# Reviewing substitutions in a minibinder against a sulfurtransferase

The starting design was a 76-residue minibinder with three helices, set against a sulfurtransferase from Pseudomonadota. All structures and outcomes described here were computed, so they are plausible predictions that no measurement has verified.

Target sequence: MTGHFAGDVSPQQAWQRLSDTPDAVLLDVRTKAEWVFVGGPDLGGLGRTVVQIEWQTFPGLARNPAFVEDVRARGVATSRPVYVICRSGVRSRAAAEALAEVGYTTHNVADGFEGQLDAAGHRGVGGWRAAGLPWKQT

Starting binder sequence: NEEDQVDLTEEEVKEKVKRFDRLIVKILSNLDDDQEKAKKAIKEFAKVYRQLMFNSDKIPPHVLRRVKRKYKTVMG

This is the structural model for those sequences.
Amino acid sequence: MTGHFAGDVSPQQAWQRLSDTPDAVLLDVRTKAEWVFVGGPDLGGLGRTVVQIEWQTFPGLARNPAFVEDVRARGVATSRPVYVICRSGVRSRAAAEALAEVGYTTHNVADGFEGQLDAAGHRGVGGWRAAGLPWKQT
Amino acid sequence: NEEDQVDLTEEEVKEKVKRFDRLIVKILSNLDDDQEKAKKAIKEFAKVYRQLMFNSDKIPPHVLRRVKRKYKTVMG
Repeated sequence: MTGHFAGDVSPQQAWQRLSDTPDAVLLDVRTKAEWVFVGGPDLGGLGRTVVQIEWQTFPGLARNPAFVEDVRARGVATSRPVYVICRSGVRSRAAAEALAEVGYTTHNVADGFEGQLDAAGHRGVGGWRAAGLPWKQT
Repeated sequence: NEEDQVDLTEEEVKEKVKRFDRLIVKILSNLDDDQEKAKKAIKEFAKVYRQLMFNSDKIPPHVLRRVKRKYKTVMG
């Protein structure tokens, strides 16, 4: 049984597809520290919540060995399209590919929540937050 | 570890609290881009935390609670 990694989508495309498709899931694979200290996407305006499962865990930054199990335990059936987001798109691509290997149809949110580093080493040009999409900090 | 049992002055403790906070930023900044740098920062973060706990009598209670909460948030 194989899934499908459908490639990158922009944050705006991810928002639109989440808005249009009630079964679609936004899966935030950042660490708890990032959720707490940085904040993240807010789907409250769509009446939904972001699923938050760490791809890598502290202190060693080892891959979460229960990642797929944790995703399924949150009610994310393989029939649901999954949009995976992290800080800048790196971890979320790896996570999206791993889920595709076990039967999910996945997309990577390009540039993630905060954007990639530019040539000067700064973030903030791309990503969910720079796109003006709903977000919150807790 | 013997390096963690260094008796610090109140001023040195204040500087270590500032370093503690900066290490959180350094760790999170590198998670996607340079995991070896993030891992090194995590090791220093843990060491700074142990040094602060060894000197916890020199830390105001509200600061101590905040340091402990942040450490748990990051490290679990």

The binder's Ile24, Ile27 and Leu28 in helix 1, Ile42 in helix 2, and Lys70, Thr73, Val74 and Met75 in helix 3 covered a largely nonpolar surface around the target's Phe37 and Phe58. Binder residues 29 to 33, running from helix 1 into a loop, faced a more polar region containing the target's Arg87, Ser88, Arg91 and Arg123.

Each variant was built on and compared with the baseline, the best design up to that point. Substituted positions always belong to the binder.

## Lys39Asn + Thr73Tyr

Lys39 in helix 2 lay against the target's Leu61, and Thr73 in helix 3 against its Val36 and Phe37. With both substitutions in place, the target was predicted to be engaged far worse than by the baseline. No reliable binding geometry emerged. Tyrosine may have been too bulky or asparagine too short, but their effects could not be separated.

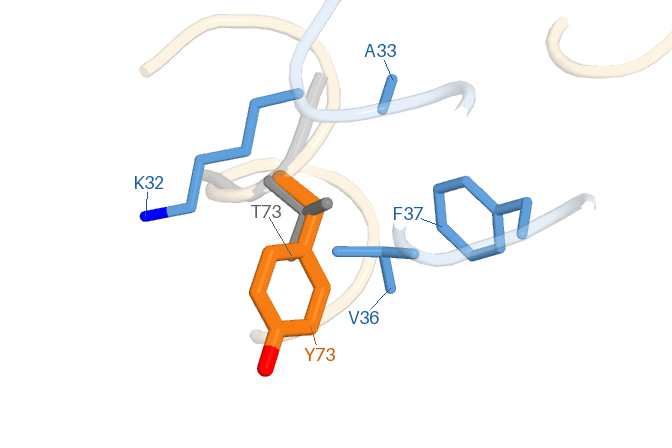
Thr73Tyr beside the target's Lys32, Ala33, Val36 and Phe37, with the old side chain gray, the new one orange and target residues blue. Only one of the repeated predictions is pictured each time, with dashes for its possible hydrogen bonds; some don't hold up in repeat predictions, and the text doesn't count them.

## Leu28Glu + Ser29Glu

Leu28 touched the target's Ala33, Glu34 and Phe37. Its backbone hydrogen-bonded to the target's Arg87, and that of Ser29 to Arg87 and Arg123. This variant fell far short of the baseline in predicted binding and had no dependable placement. A carboxylate at 28, between nonpolar groups and near the target's Glu34, was a plausible cause.

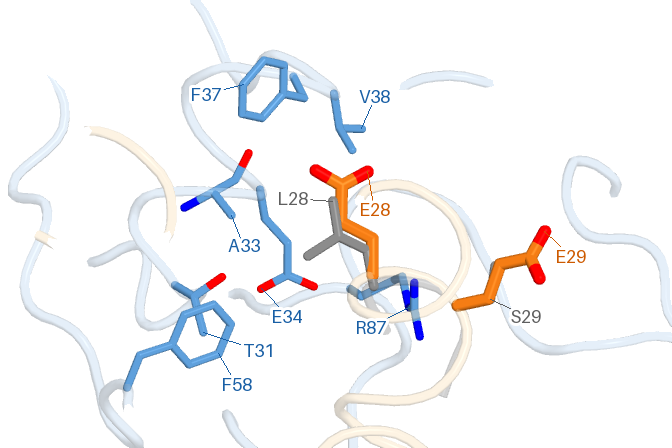
Leu28Glu + Ser29Glu near the target's Ala33, Glu34, Phe37 and Arg87.

## Leu31Gln

Leu31, in the loop, nestled among the target's Glu34, Phe58, Leu61 and Arg91. Predicted affinity fell with glutamine, and the binder's position became uncertain. A polar amide probably made a poor replacement for leucine in this enclosed spot.

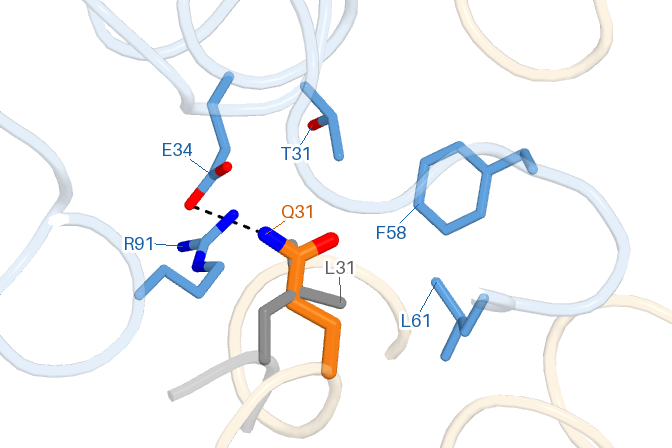
Leu31Gln among the target's Glu34, Phe58, Leu61 and Arg91.

## Ser29Asn

Ser29, at the end of helix 1, bonded to the target's Arg87 and Arg123 only through its backbone. The variant was predicted to bind more tightly and became the baseline. Asn29 hydrogen-bonded to Arg87 through its side chain and kept the backbone bond to Arg123. The longer polar side chain probably reached the arginine more easily.

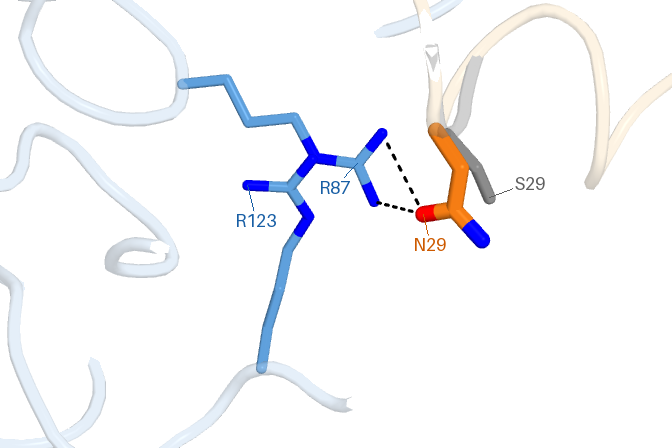
Ser29Asn with the target's Arg87 and Arg123.

## Leu28Val

In this baseline, Leu28 rested on the target's Ala33 and Phe37, with its backbone bonded to Arg87. Valine left the binder's predicted hold far looser, without a credible docked arrangement. Being nonpolar was evidently not enough, perhaps because valine is shorter and less suited to a helix.

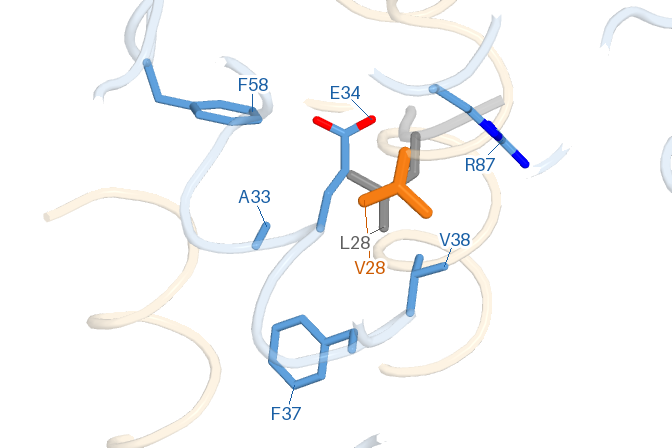
Leu28Val near the target's Ala33, Phe37, Phe58 and Arg87.

## Leu31Ala + Ala38Pro + Lys70Arg

Leu31 filled the space by the target's Phe58 and Leu61, Ala38 in helix 2 grazed Leu61, and Lys70 in helix 3 lay along Phe37. The modelled complex was bound far less tightly than the baseline and had no settled geometry. Alanine could have left a cavity and proline could have distorted helix 2, though no substitution was isolated.

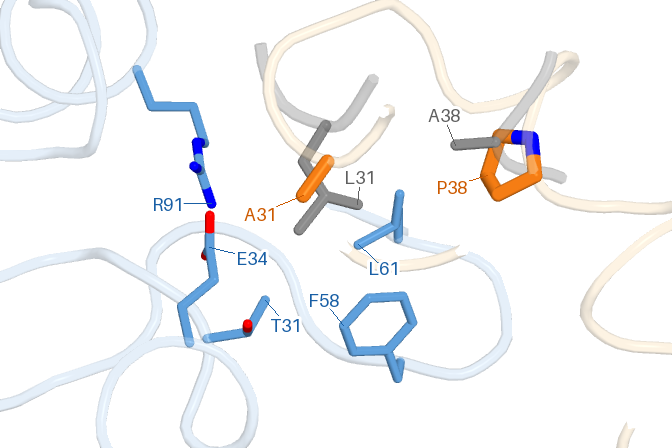
Leu31Ala + Ala38Pro near the target's Glu34, Phe58, Leu61 and Arg91.

## Leu28Lys + Asp33Phe + Lys70Val

Leu28 and Lys70 both touched the target's Phe37, while the loop's Asp33 formed a salt bridge with its Arg123. Predicted engagement was far worse, and the binder could not be placed reliably. A charge in the nonpolar patch and the removal of the salt bridge may both have contributed.

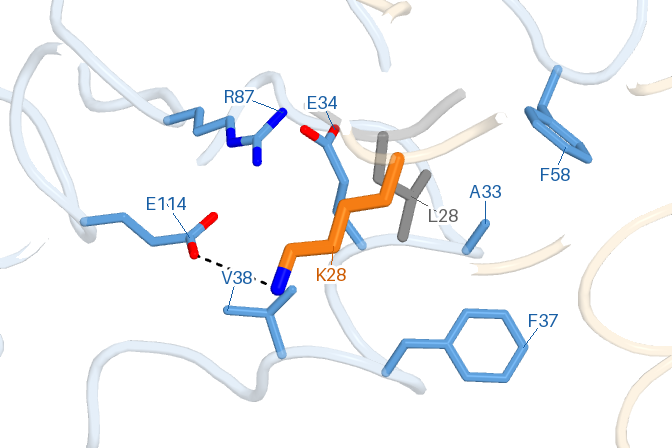
Leu28Lys near the target's Ala33, Glu34, Phe37 and Arg87.

## Asn29Asp

The side chain of Asn29 hydrogen-bonded to the target's Arg87. The aspartate variant roughly matched the baseline in predicted binding and was not adopted. Asp29 formed a salt bridge with Arg87 and kept the backbone bond to Arg123. The cost of stripping water from the charge may have offset the added attraction.

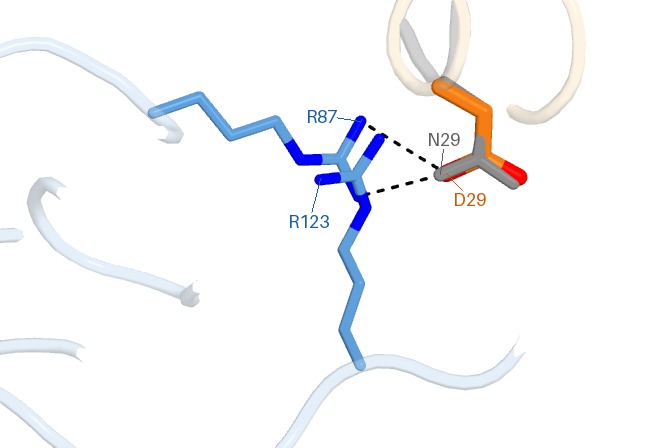
Asn29Asp with the target's Arg87 and Arg123.

## Val74Ile

Val74 in helix 3 touched the target's Ala33, Phe37 and Phe58. Computed affinity held about steady, so the baseline stayed. Ile74 contacted Phe37 and Phe58, the binder's Thr73 took over Ala33, and its Ile24 lost Phe37. The extra carbon seemed only to redistribute the packing.

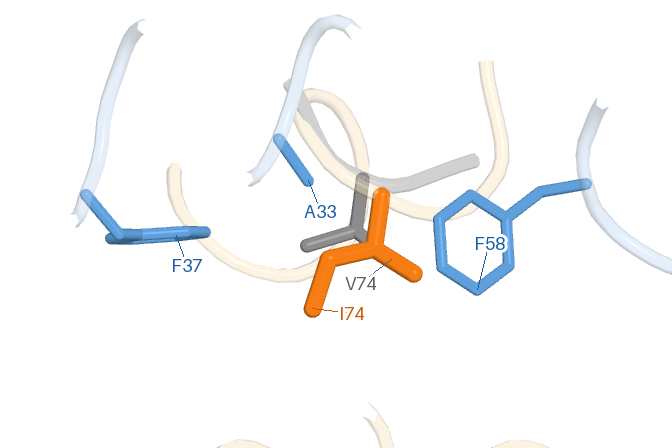
Val74Ile against the target's Ala33, Phe37 and Phe58.

## Gln35Thr + Lys39Tyr

In helix 2, Gln35 hydrogen-bonded to the target's Gln56 and Lys39 leaned on its Leu61. Binding was predicted to be looser than the baseline's. Thr35 now touched Leu61 and Tyr39 touched Gly60, which probably did not make up for the lost bond to Gln56.

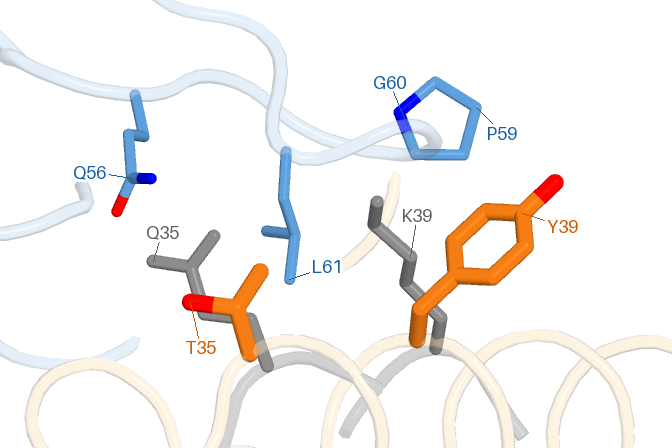
Gln35Thr + Lys39Tyr along the target's Gln56, Pro59, Gly60 and Leu61.

## Ala38Trp

Ala38 made only glancing contact with the target's Leu61. Tryptophan left the predicted grip far weaker. The ring spread over the target's Phe58, Pro59, Gly60 and Leu61, and the binder's Asp32 and Asp33 gained salt bridges to Arg87. However, Asn29 lost its hydrogen bond to Arg87, and Asp32 its bonds to Ser88. The bulk probably pushed the loop out of register despite adding contact.

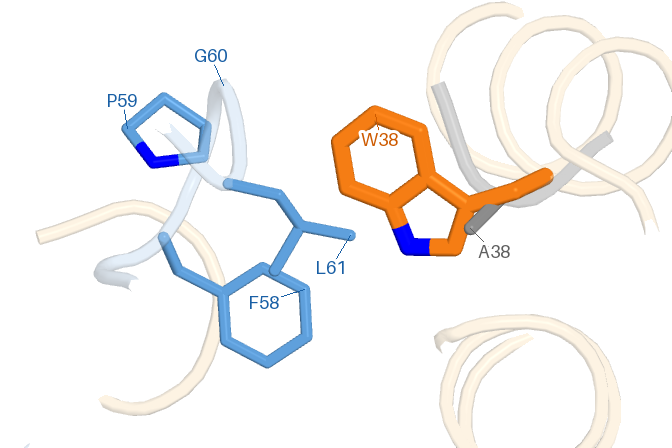
Ala38Trp against the target's Phe58, Pro59, Gly60 and Leu61.

## Ile24Phe + Thr73Ile

Ile24 in helix 1 touched the target's Phe37, and Thr73 its Val36 and Phe37. The complex was predicted to be more tightly bound, and both substitutions were carried forward. Phe24 stayed on Phe37, while Ile73 extended its reach to Lys32 and Ala33. The binder's Arg69 joined in on Phe37, its Leu28 shifted from Phe37 to Phe58, and its Val74 lost Phe37. Fuller nonpolar coverage likely helped, though the credit belonged to the pair.

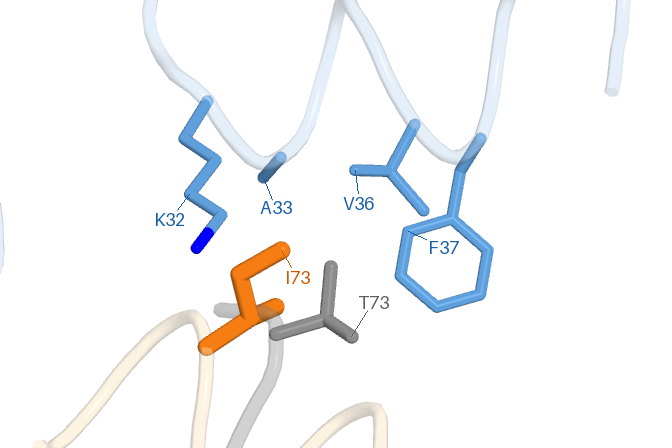
Thr73Ile against the target's Lys32, Ala33, Val36 and Phe37.

## Asn1Ser + Lys39Arg + Val74Ile

Asn1 had no lasting target contact, Lys39 touched the target's Leu61, and Val74 its Phe58. The target was predicted to be engaged better, and this variant became the baseline. Arg39 kept Leu61 and added a hydrogen bond to the backbone of Gly60. Ser1 remained off the interface, Ile74 stayed on Phe58, and the binder's Leu28 lost contact with Glu34. The new bond was the likeliest explanation, since Val74Ile had been neutral earlier, but arginine was not tested alone.

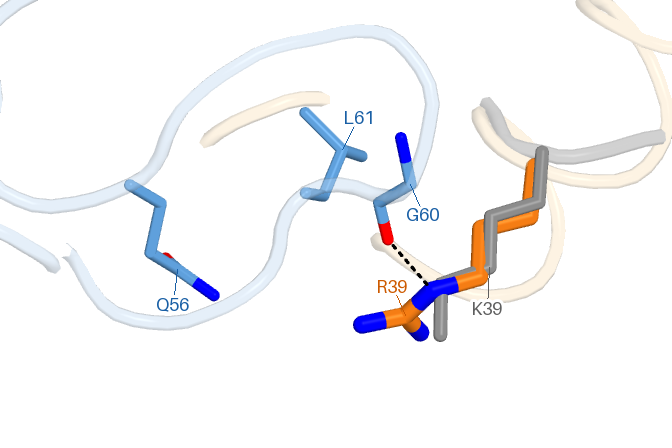
Lys39Arg by the target's Gln56, Gly60 and Leu61.

## Phe24Leu + Arg39Lys + Ile74Leu

Phe24 met the target's Phe37, Arg39 its Gly60 and Leu61, and Ile74 its Phe58. This variant underperformed the baseline in predicted binding. Leu24 kept Phe37 and Leu74 added Ala33, but Lys39 lacked the bond to Gly60. The binder's Leu28 returned from Phe58 to Phe37, its Arg69 lost Phe37, and its Ile73 lost Lys32. Either the missing bond or the repacking could have been responsible.

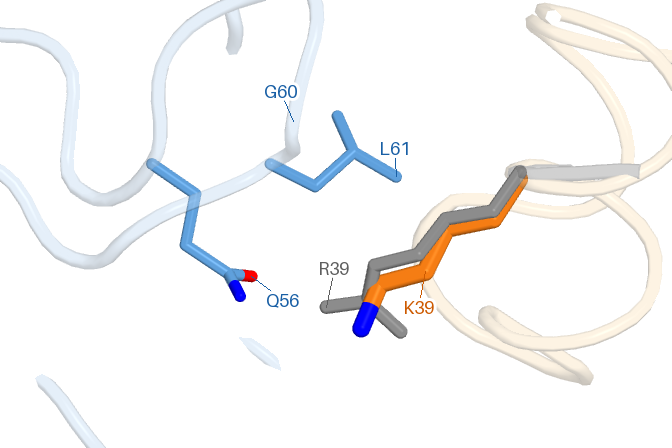
Arg39Lys by the target's Gln56, Gly60 and Leu61.

## Asp32Glu + Ile73Gly

The loop's Asp32 hydrogen-bonded to the backbone of the target's Arg87, Ser88 and Arg91 and to the Ser88 side chain. It also touched Val90 and formed a salt bridge with Arg91. Ile73 covered the target's Lys32, Ala33, Val36 and Phe37. Predicted affinity dropped sharply. Glu32 retained all but the bond to Arg87, whereas Gly73 only skimmed the surface, and the binder's Arg39 lost Leu61. Glycine, which removes packing and destabilizes helices, was the stronger suspect, though it was not isolated.

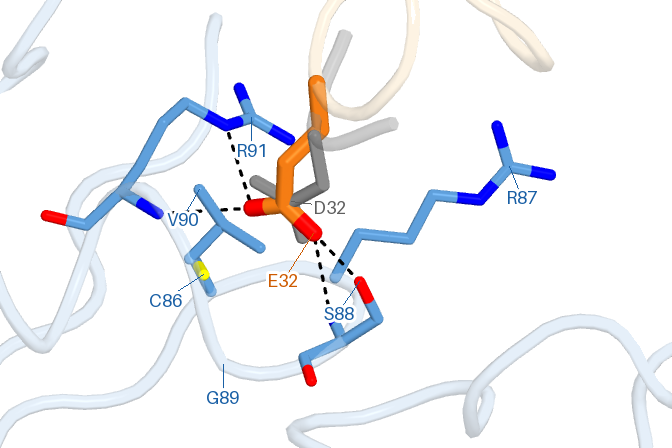
Asp32Glu at the target's Arg87, Ser88, Val90 and Arg91.

## Phe24Leu

Phe24 lay against the target's Phe37. With leucine as the only change, binding was predicted to be looser. Leu24 still touched Phe37 and the binder's Leu28 regained it, but Arg69 lost Phe37 and Ile73 lost Lys32 and Val36. The aromatic ring therefore seemed to support the packing of helix 3 as well as its own.

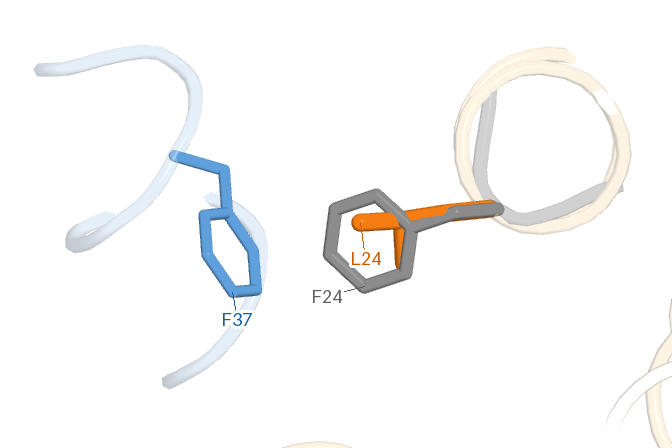
Phe24Leu beside the target's Phe37.

## Asp7Pro + Val48Ile

Neither Asp7, in the N-terminal loop, nor Val48, in helix 2, made steady contact with the target. The pair left the predicted hold about as it was and was not kept. Both positions stayed off the interface. New contacts from the binder's Leu28 to Ala33 and from Asn29 to Arg87 brought no evident benefit.

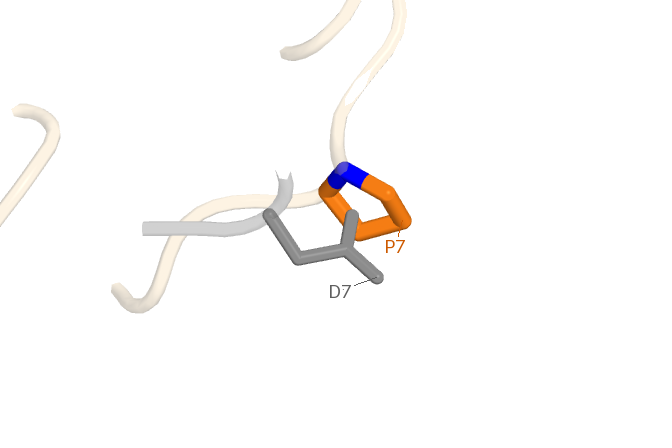
Asp7Pro, with no target residue close enough to be drawn.

## Gln35Phe + Arg39Lys

Gln35 hydrogen-bonded to the target's Gln56, and Arg39 to the backbone of its Gly60. The modelled complex was less tightly bound than the baseline. Phe35 merely rested on Gln56, and Lys39 only brushed Gly60 and Leu61. The lost hydrogen bonds probably explained the decline, in unknown shares.

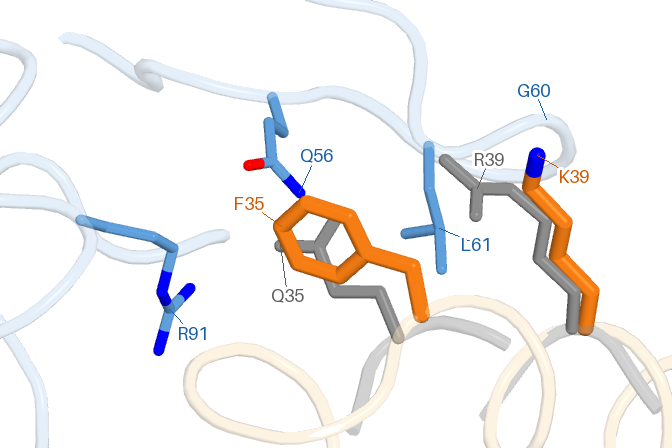
Gln35Phe + Arg39Lys near the target's Gln56, Gly60 and Leu61.

## Asn29Glu

Asn29 now hydrogen-bonded to both Arg87 and Arg123 of the target. With glutamate, predicted engagement was about equal, and the baseline stayed. Glu29 lay against Arg87 and kept the backbone bond to Arg123. Attraction to the nearby arginines may have offset the lost side-chain bonds. This tolerance also pointed to Leu28Glu as the problem in Leu28Glu + Ser29Glu, albeit on a different baseline.

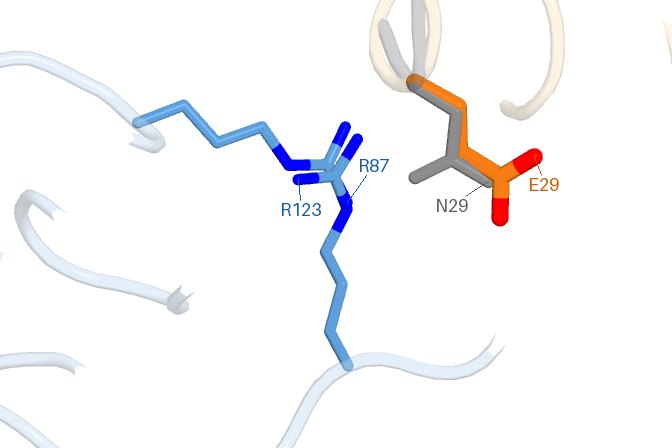
Asn29Glu with the target's Arg87 and Arg123.

## The final design

The best design carried Asn1Ser + Ile24Phe + Ser29Asn + Lys39Arg + Thr73Ile + Val74Ile. It was predicted to bind far better than the start, with a confidently modelled interface.

Final binder sequence: SEEDQVDLTEEEVKEKVKRFDRLFVKILNNLDDDQEKARKAIKEFAKVYRQLMFNSDKIPPHVLRRVKRKYKIIMG

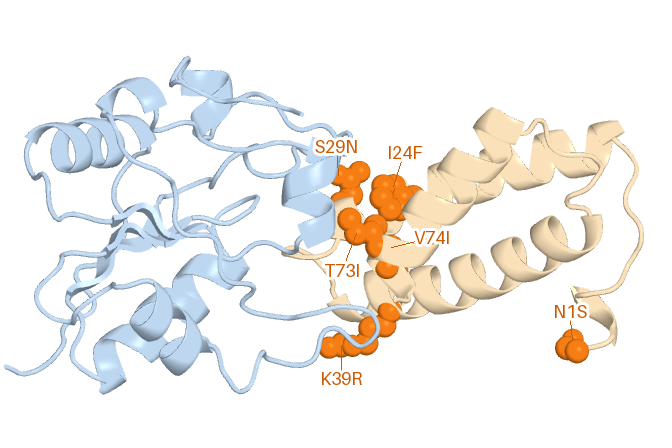
The final complex, with the target pale blue, the binder pale orange and side chains that differ from the start as orange spheres.

## What the target wants from a binder

The predictions favored close nonpolar packing around the target's Phe37 and Phe58. Binder position 24 did better with phenylalanine than leucine, 73 was well served by isoleucine, and 74 accepted valine or isoleucine. Leucine was preferred at 28 and 31, where every variant with a replacement fared worse. The binder's Ile27, Ile42, Arg69, Lys70 and Met75 completed this surface.

On the polar side, the predictions favored asparagine, aspartate or glutamate at binder position 29, facing the target's Arg87 and Arg123. The best design also kept Asp32 at the target's Ser88 and Arg91, and Asp33 at its Arg123. Gln35 and Arg39 supplied hydrogen bonds to the target's Gln56 and Gly60, although these positions were only varied in combinations.

The predictions argued against charged or shorter side chains at binder position 28, polar or small ones at 31, and bulk at 38. Proline at 38 and glycine or tyrosine at 73 appeared only in combinations with far weaker predicted binding, and so warrant caution.